A lysine stands among glutamates on the strands of a bacterial DUF5666 domain-containing protein, a positive charge in a largely acidic site. This protein is the target, and the binder is an antibody Fv.

Target sequence: MKHLIGMLLLAGTVLSASPSIQAGEEFYGTIEKRPEGKVGTWTIGGREVVVTEKTKLEEDEGPLVVGACVEVEYEGDSVEEIETEKPEKCRKGRNPS

Starting design: VH: EVQLVESGGGLVQPGRSLRLSCAASGFTFSLYSMHWVRQVPGKGLEWVSGISEDGSSTGYVKSVKGRFTISRDNAKNSLYLQMNSLRAEDTALYYCVKVDILKRSLKLKTSWGQGTLVTVSS VL: DIQMTQSPSTLSASVGDRVTITCRASQSIRSLLAWYQQKPGKAPKFLIYKASNLGRGTPSRFSGSGDGTEFSLTISSLQPDDFATYYCLEYFQLPWTFGQGTKVEIK

In silico complex, binder last:
Amino acid sequence: MKHLIGMLLLAGTVLSASPSIQAGEEFYGTIEKRPEGKVGTWTIGGREVVVTEKTKLEEDEGPLVVGACVEVEYEGDSVEEIETEKPEKCRKGRNPS
Amino acid sequence: EVQLVESGGGLVQPGRSLRLSCAASGFTFSLYSMHWVRQVPGKGLEWVSGISEDGSSTGYVKSVKGRFTISRDNAKNSLYLQMNSLRAEDTALYYCVKVDILKRSLKLKTSWGQGTLVTVSS
Amino acid sequence: DIQMTQSPSTLSASVGDRVTITCRASQSIRSLLAWYQQKPGKAPKFLIYKASNLGRGTPSRFSGSGDGTEFSLTISSLQPDDFATYYCLEYFQLPWTFGQGTKVEIK
């Protein structure tokens, strides 16, 4: 896992990931609340999600506004990415598992 | 909206230099690895070079190693390719590519500019 | 370095046909393969990641399969919009390697 992550980014440079990376670290939810800017606590699918300057925001399925369906992915304890998704992915704002 | 605008291409003689630039907007530039991909006439796509988010790690295809230097300026949201000792086989359309690879899911997404044409000819 | 062998180089088909394009890697790349579509005069368009996962906006007639060294892209019912050149890309290790491309020509 650690070597694979480094190989995927730039295969000639291996980056190690922490063994604290856990299964089920992604979930789908509707944005219920967010700060005016990027950084701060967002409420997504009833969960508080801490967004920092290092958080990736991806808007391929539309803008990251209140009411949008998103996927939240973690790396360890921090949010790696929040990405807009098709509304059907957010049925009741739960993880699909 | 992600935008990647390449510039700096042109017609040059073999042995000369060019510097390509890519201006990025619509995303947090410093969070993504950035890459150059070229398309040589009569051939398909070729990955040329890549640079990590903070610029600490770089990679090159063998045919350009030692002649090309990739760099980035995160304060200016810009990617660069310094191309020295240009050869006829370097003639191609050069694309700036934003790469997103997620560490857990291994999902890959790429966004591409329109390309800038480099012609190396006597 | 990984070599990617894509076949066929050119494929002629009619609208409605089922079309399959293959890529073979010289060593295992697990499932870390992407597919791209390129139309003349345009940048490549991302279609599929991790061998089988459709990217955003990729029509459902596209599907991908494979793991290890053997991969395929299938268009279940070819449409006029699918005239293009298709490339596979391994992103398992640097240097990243594209296949040579498959030009799909509509009869």

Binder residues are marked HC (heavy chain) or LC (light chain), unmarked residues belong to the target, and numbering runs sequentially along each chain. All structures and binding effects here are computed, not measured.

Problem: HC Tyr32 rests against the target's Lys56 and Glu58 and hydrogen-bonds to Glu58. What does phenylalanine in its place do?

Solution: The swap is predicted to weaken binding greatly, and no reliable pose emerges. Only the hydroxyl is removed, so its bond to Glu58 probably matters.

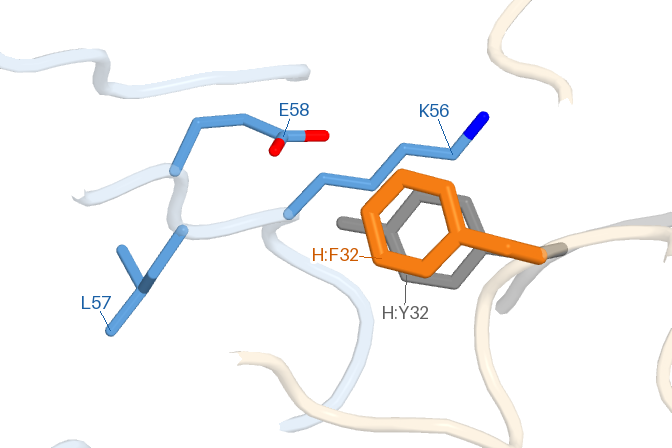
Phenylalanine (orange) in place of HC Tyr32 (gray), with target Lys56 and Glu58 (blue). Each close-up shows one of several predicted models, with close polar atoms joined by dashes; some don't hold up in repeat predictions, and the text doesn't count them.

Problem: HC Arg104 lies against Ile21 and Gln22 and hydrogen-bonds to their backbone. How does valine fare in its place?

Solution: It comes out behind in the prediction. Valine touches Ala23, and the binder shifts, losing contacts with Glu80, Glu81 and Glu83, which may explain the setback.

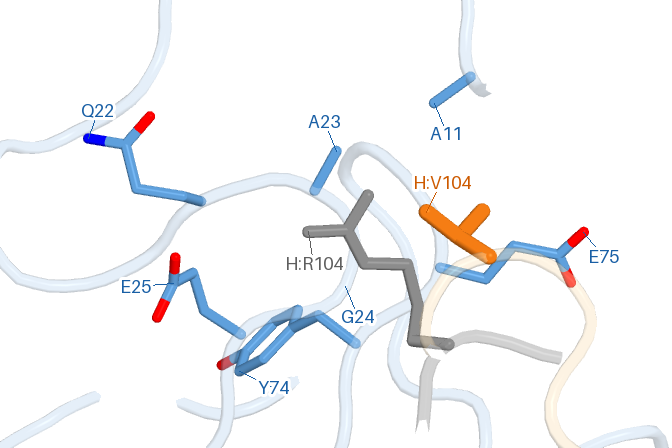
Valine in place of HC Arg104, with Gln22 and Ala23.

Problem: What about asparagine in place of HC Tyr32, the neighbor of Lys56 and Glu58?

Solution: This variant is expected to be a much weaker binder and has no dependable pose. Polarity alone seems insufficient without tyrosine's reach and ring.

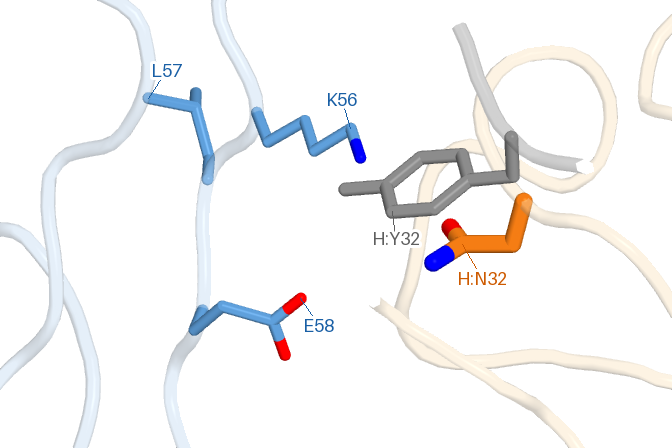
Asparagine in place of HC Tyr32, with Lys56 and Glu58.

Problem: HC Ile101 contacts Leu8, while LC Trp96 has no steady target partner. What follows from leucine in place of the first and phenylalanine in place of the second?

Solution: The pair is predicted to be advantageous, and this variant becomes the working design, the basis for further swaps and comparisons. The pose shifts, leucine grazes Lys56 and Glu80, and phenylalanine makes no lasting contact. These contacts do not explain the gain.

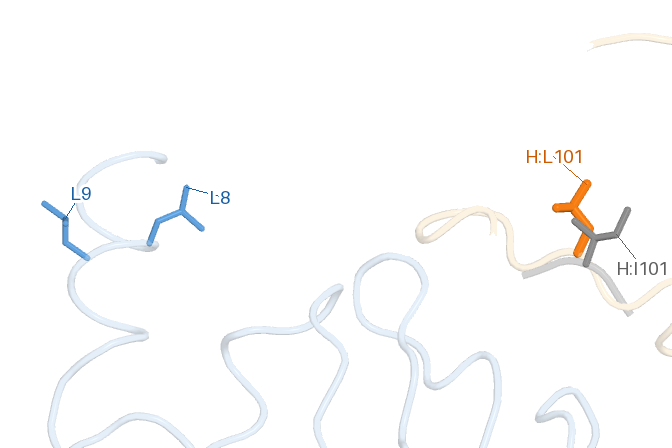
Leucine in place of HC Ile101, with Leu8 and Leu9.

Problem: HC Leu102 nestles against Glu73, Glu80 and Glu81, and HC Ser105 hydrogen-bonds to Glu73. What happens with isoleucine and leucine, respectively, in their places?

Solution: The variant falls far behind in the prediction, with no credible pose. Losing serine's hydrogen bond or altering the packing could be responsible.

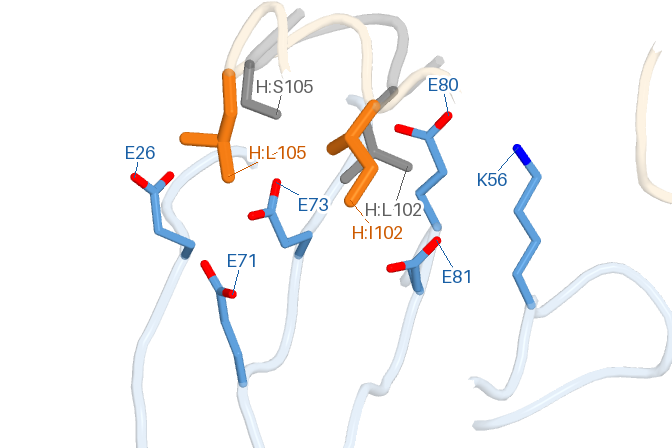
Isoleucine and leucine in place of HC Leu102 and HC Ser105, with Glu73, Glu80 and Glu81.

Problem: LC Arg56 forms salt bridges with Asp60, Glu61, Glu83 and Glu85. What of glutamine there, plus methionine in place of HC Leu102 against Glu73, Glu80 and Glu81?

Solution: Together they are predicted to weaken binding. Methionine keeps leucine's partners, while glutamine hydrogen-bonds to Glu83 and Glu85 but cannot form salt bridges. Either the lost charge or methionine's flexibility may be the cost.

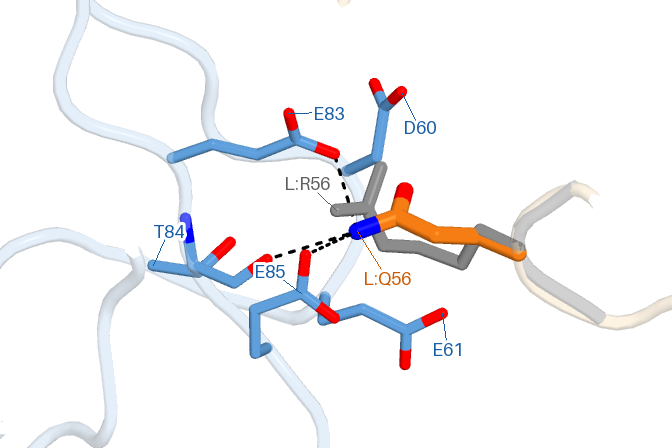
Glutamine in place of LC Arg56, with Asp60, Glu61, Glu83 and Glu85.

Problem: HC Lys109 pairs its charge with Glu58, Asp60 and Glu83. How does asparagine do in its place?

Solution: The swap is predicted to be severely damaging, leaving no reliable pose. A short, neutral amide presumably cannot hold three carboxylates as lysine does.

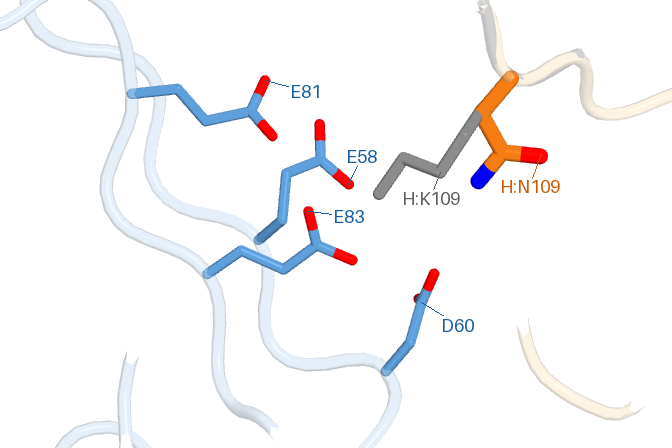
Asparagine in place of HC Lys109, with Glu58, Asp60 and Glu83.

Problem: What about arginine in place of that same HC Lys109, with methionine in place of HC Leu31, which leans on Lys54 and Lys56?

Solution: This variant is expected to be a weaker binder. Methionine adds contact with Thr55, and arginine bridges Glu81 and Glu83, leaving Glu58 and Asp60. Charge placement may matter, though neither swap is isolated.

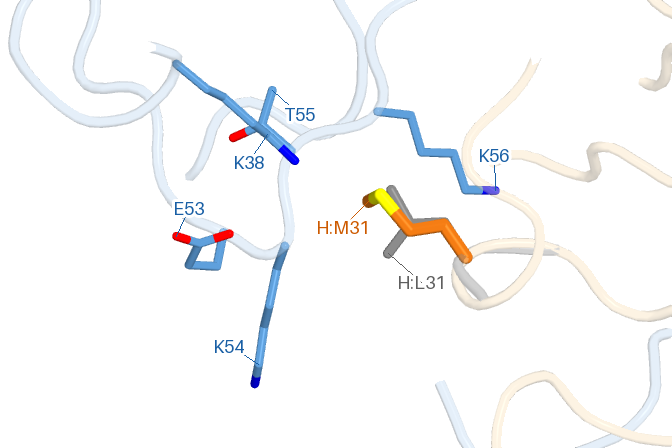
Methionine in place of HC Leu31, with Lys54, Thr55 and Lys56.

Problem: HC Lys103 lies along Glu75 and makes a backbone hydrogen bond with Glu80. What results from histidine there, plus phenylalanine in place of HC Tyr32 beside Lys56 and Glu58?

Solution: The prediction puts the pair far behind, without a settled pose. Phenylalanine alone does similar harm, so histidine's effect is unknown.

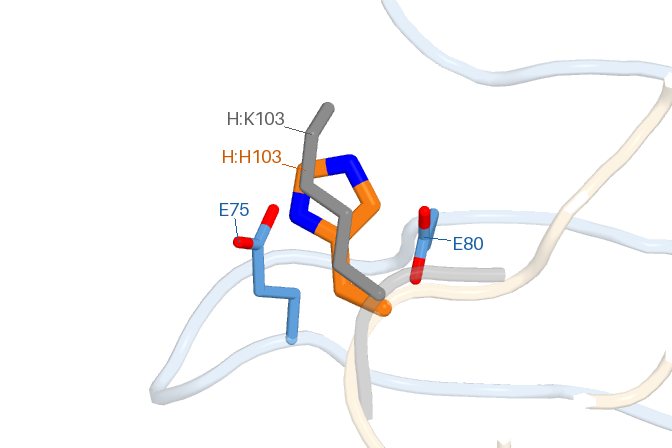
Histidine in place of HC Lys103, with Glu75 and Glu80.

Problem: HC Asp100 forms a salt bridge with Lys56 and sits near Glu58 and Glu81. What does asparagine in its place do?

Solution: It is predicted to strengthen binding and joins the working design. In a shifted pose, asparagine hydrogen-bonds to both Lys56 and Glu81. Relief from repulsion by the glutamates likely outweighs the lost salt bridge.

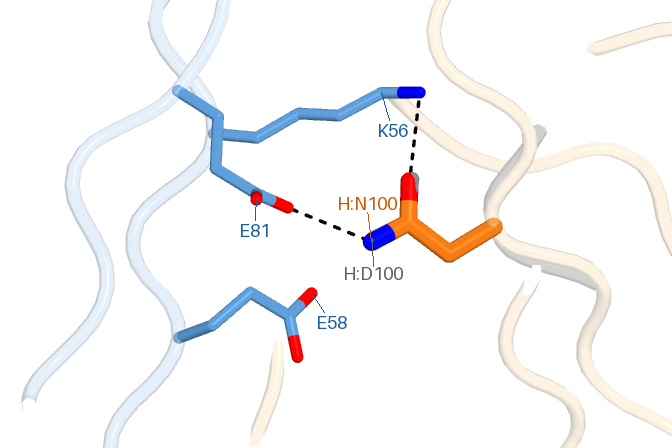
Asparagine in place of HC Asp100, with Lys56, Glu58 and Glu81.

Problem: HC Thr28 grazes Lys38, and HC Arg104 now brushes Ile21, Gln22, Tyr74 and Glu80. How do glutamine and valine, respectively, fare in their places?

Solution: They come out ahead in the prediction, and both are kept. Glutamine hydrogen-bonds to Lys38, and valine settles against Gly24 and Glu75. Arginine has less to lose than in the starting design, which may explain the contrast with valine alone, but glutamine could also supply the gain.

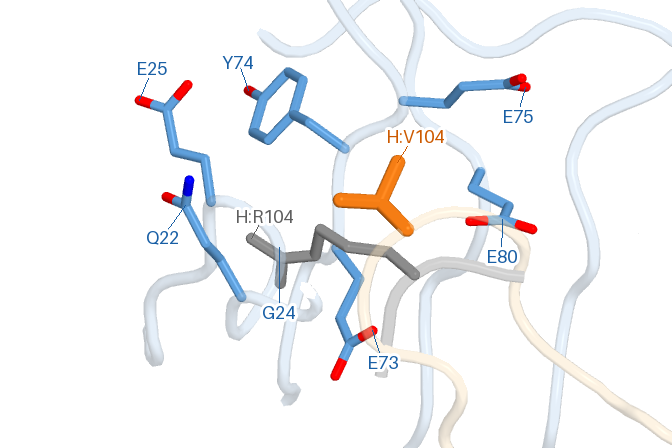
Valine in place of HC Arg104, with Gly24 and Glu75.

Problem: Glu58 takes a hydrogen bond from HC Tyr32 and a salt bridge from HC Lys98. What follows from tryptophan in place of the tyrosine and alanine in place of the lysine?

Solution: The pair is predicted to be very damaging. Tryptophan only skims Glu58, and alanine has no steady contact. Although HC Asn100 gains a bond to Glu58, it apparently cannot replace the two lost.

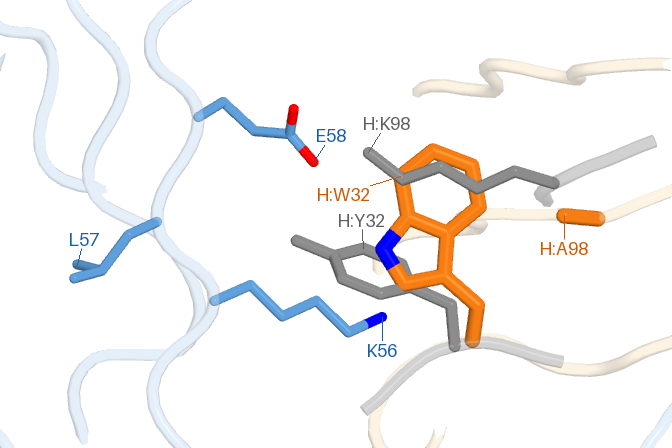
Tryptophan and alanine in place of HC Tyr32 and HC Lys98, with Lys56 and Glu58.

Problem: HC Val99 has no regular target contact, while HC Lys103 now forms a salt bridge with Glu75. What about aspartate and asparagine, respectively, in their places?

Solution: A far weaker binder is expected, and its pose is uncertain. Both swaps make the loop more negative, plausibly a poor match for this acidic surface.

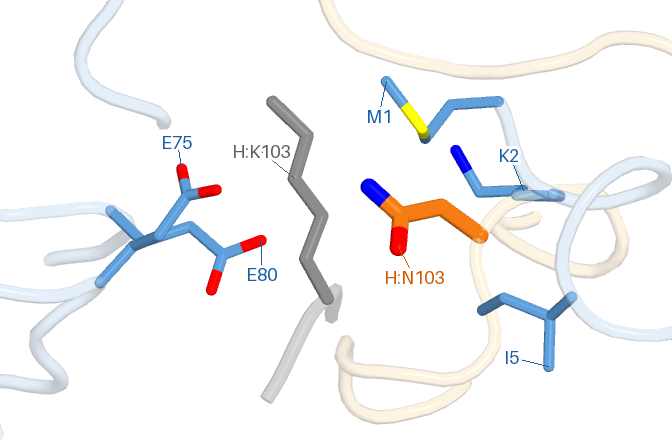
Asparagine in place of HC Lys103, with Glu75 and Glu80.

Problem: HC Ile51 lacks a steady target partner, and LC Arg56 bridges Asp60, Glu61, Glu83 and Glu85. What happens with tyrosine in place of the first and histidine in place of the second?

Solution: The variant is expected to be a stronger binder and becomes the working design. Histidine fits against Asp60, Glu61 and Glu83, hydrogen-bonding to the latter two, while tyrosine makes no consistent contact. With salt bridges lost, the contacts offer no clear explanation.

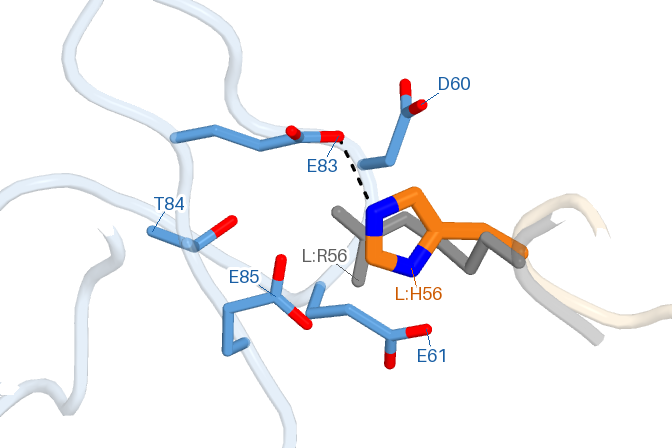
Histidine in place of LC Arg56, with Asp60, Glu61 and Glu83.

Problem: HC Leu102 still meets Glu73, Glu80 and Glu81, and HC Ser105 bonds to Glu73. What do isoleucine and glutamate, respectively, do in their places?

Solution: They are predicted to weaken binding sharply. Isoleucine misses Glu73, and the new glutamate lands near Glu26 and Glu73, which probably repel it.

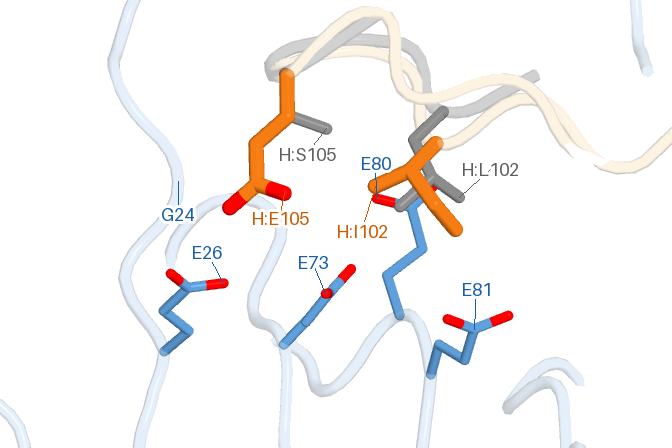
Isoleucine and glutamate in place of HC Leu102 and HC Ser105, with Glu26, Glu73 and Glu80.

Problem: What about serine in place of HC Tyr32, partner of Lys56 and Glu58, with isoleucine in place of HC Leu102 among its glutamates?

Solution: This variant comes out far behind in the prediction and cannot be placed reliably. Serine's hydroxyl probably falls short of Glu58, though isoleucine may share the blame.

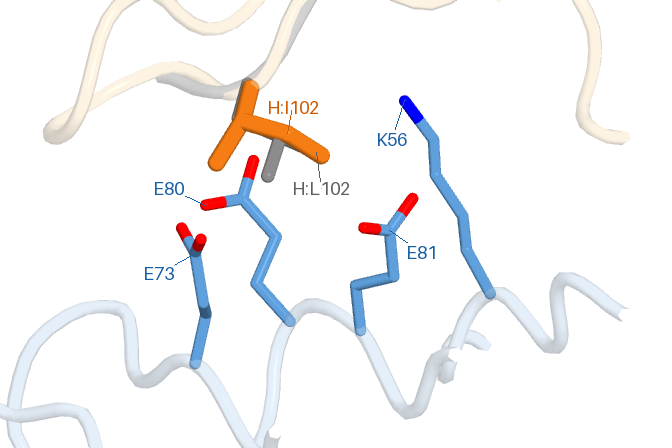
Isoleucine in place of HC Leu102, with Glu73, Glu80 and Glu81.

Problem: HC Leu31 touches Lys54 and Lys56, and HC Leu102 touches Glu73, Glu80 and Glu81. How does isoleucine fare in place of both?

Solution: The pair is predicted to be damaging. Both positions keep their partners, and HC Glu53 gains a salt bridge with Lys56, so the contacts leave the loss unexplained.

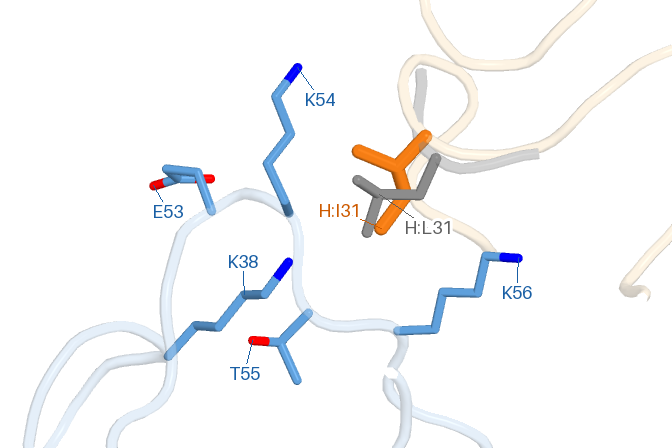
Isoleucine in place of HC Leu31, with Lys54 and Lys56.

The best design overall carries HC Gln28, HC Tyr51, HC Asn100, HC Leu101, HC Val104, LC His56 and LC Phe96. It is expected to be a much stronger binder than the start, and its interface is modelled with confidence.

Final design: VH: EVQLVESGGGLVQPGRSLRLSCAASGFQFSLYSMHWVRQVPGKGLEWVSGYSEDGSSTGYVKSVKGRFTISRDNAKNSLYLQMNSLRAEDTALYYCVKVNLLKVSLKLKTSWGQGTLVTVSS VL: DIQMTQSPSTLSASVGDRVTITCRASQSIRSLLAWYQQKPGKAPKFLIYKASNLGHGTPSRFSGSGDGTEFSLTISSLQPDDFATYYCLEYFQLPFTFGQGTKVEIK

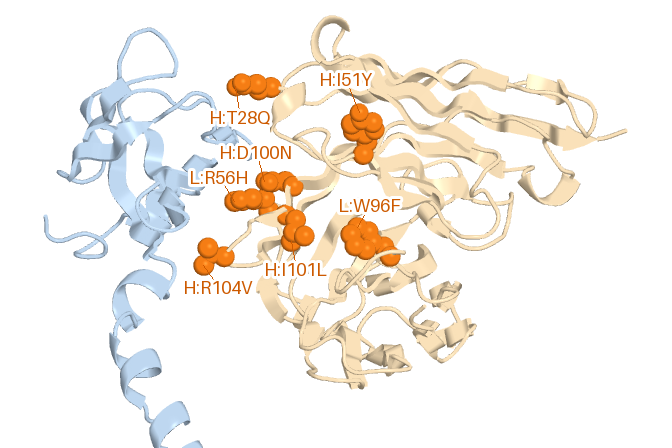
The final complex, with the target pale blue, the binder pale orange and side chains that differ from the start as orange spheres.

The predictions favor a binder that meets this target's acids with positive charges and hydrogen-bond donors. Lysines supply the charges: HC Lys98 for Glu58, HC Lys103 for Glu75, HC Lys107 for Glu71 and Glu83, and HC Lys109 for Glu58, Asp60 and Glu83. The donors include HC Tyr32 for Glu58, HC Ser105 for Glu73, LC His56 for Glu61 and Glu83, and HC Asn100, whose neutral amide suits its place between Lys56 and Glu81. HC Leu31 and HC Leu102 provide packing, and every variant changing either falls behind, though always alongside another swap.

The predictions argue against replacing HC Tyr32, removing the lysines that face the target, or adding negative charge to the third HC binding loop. Even beside Lys56, they prefer an amide to an acid.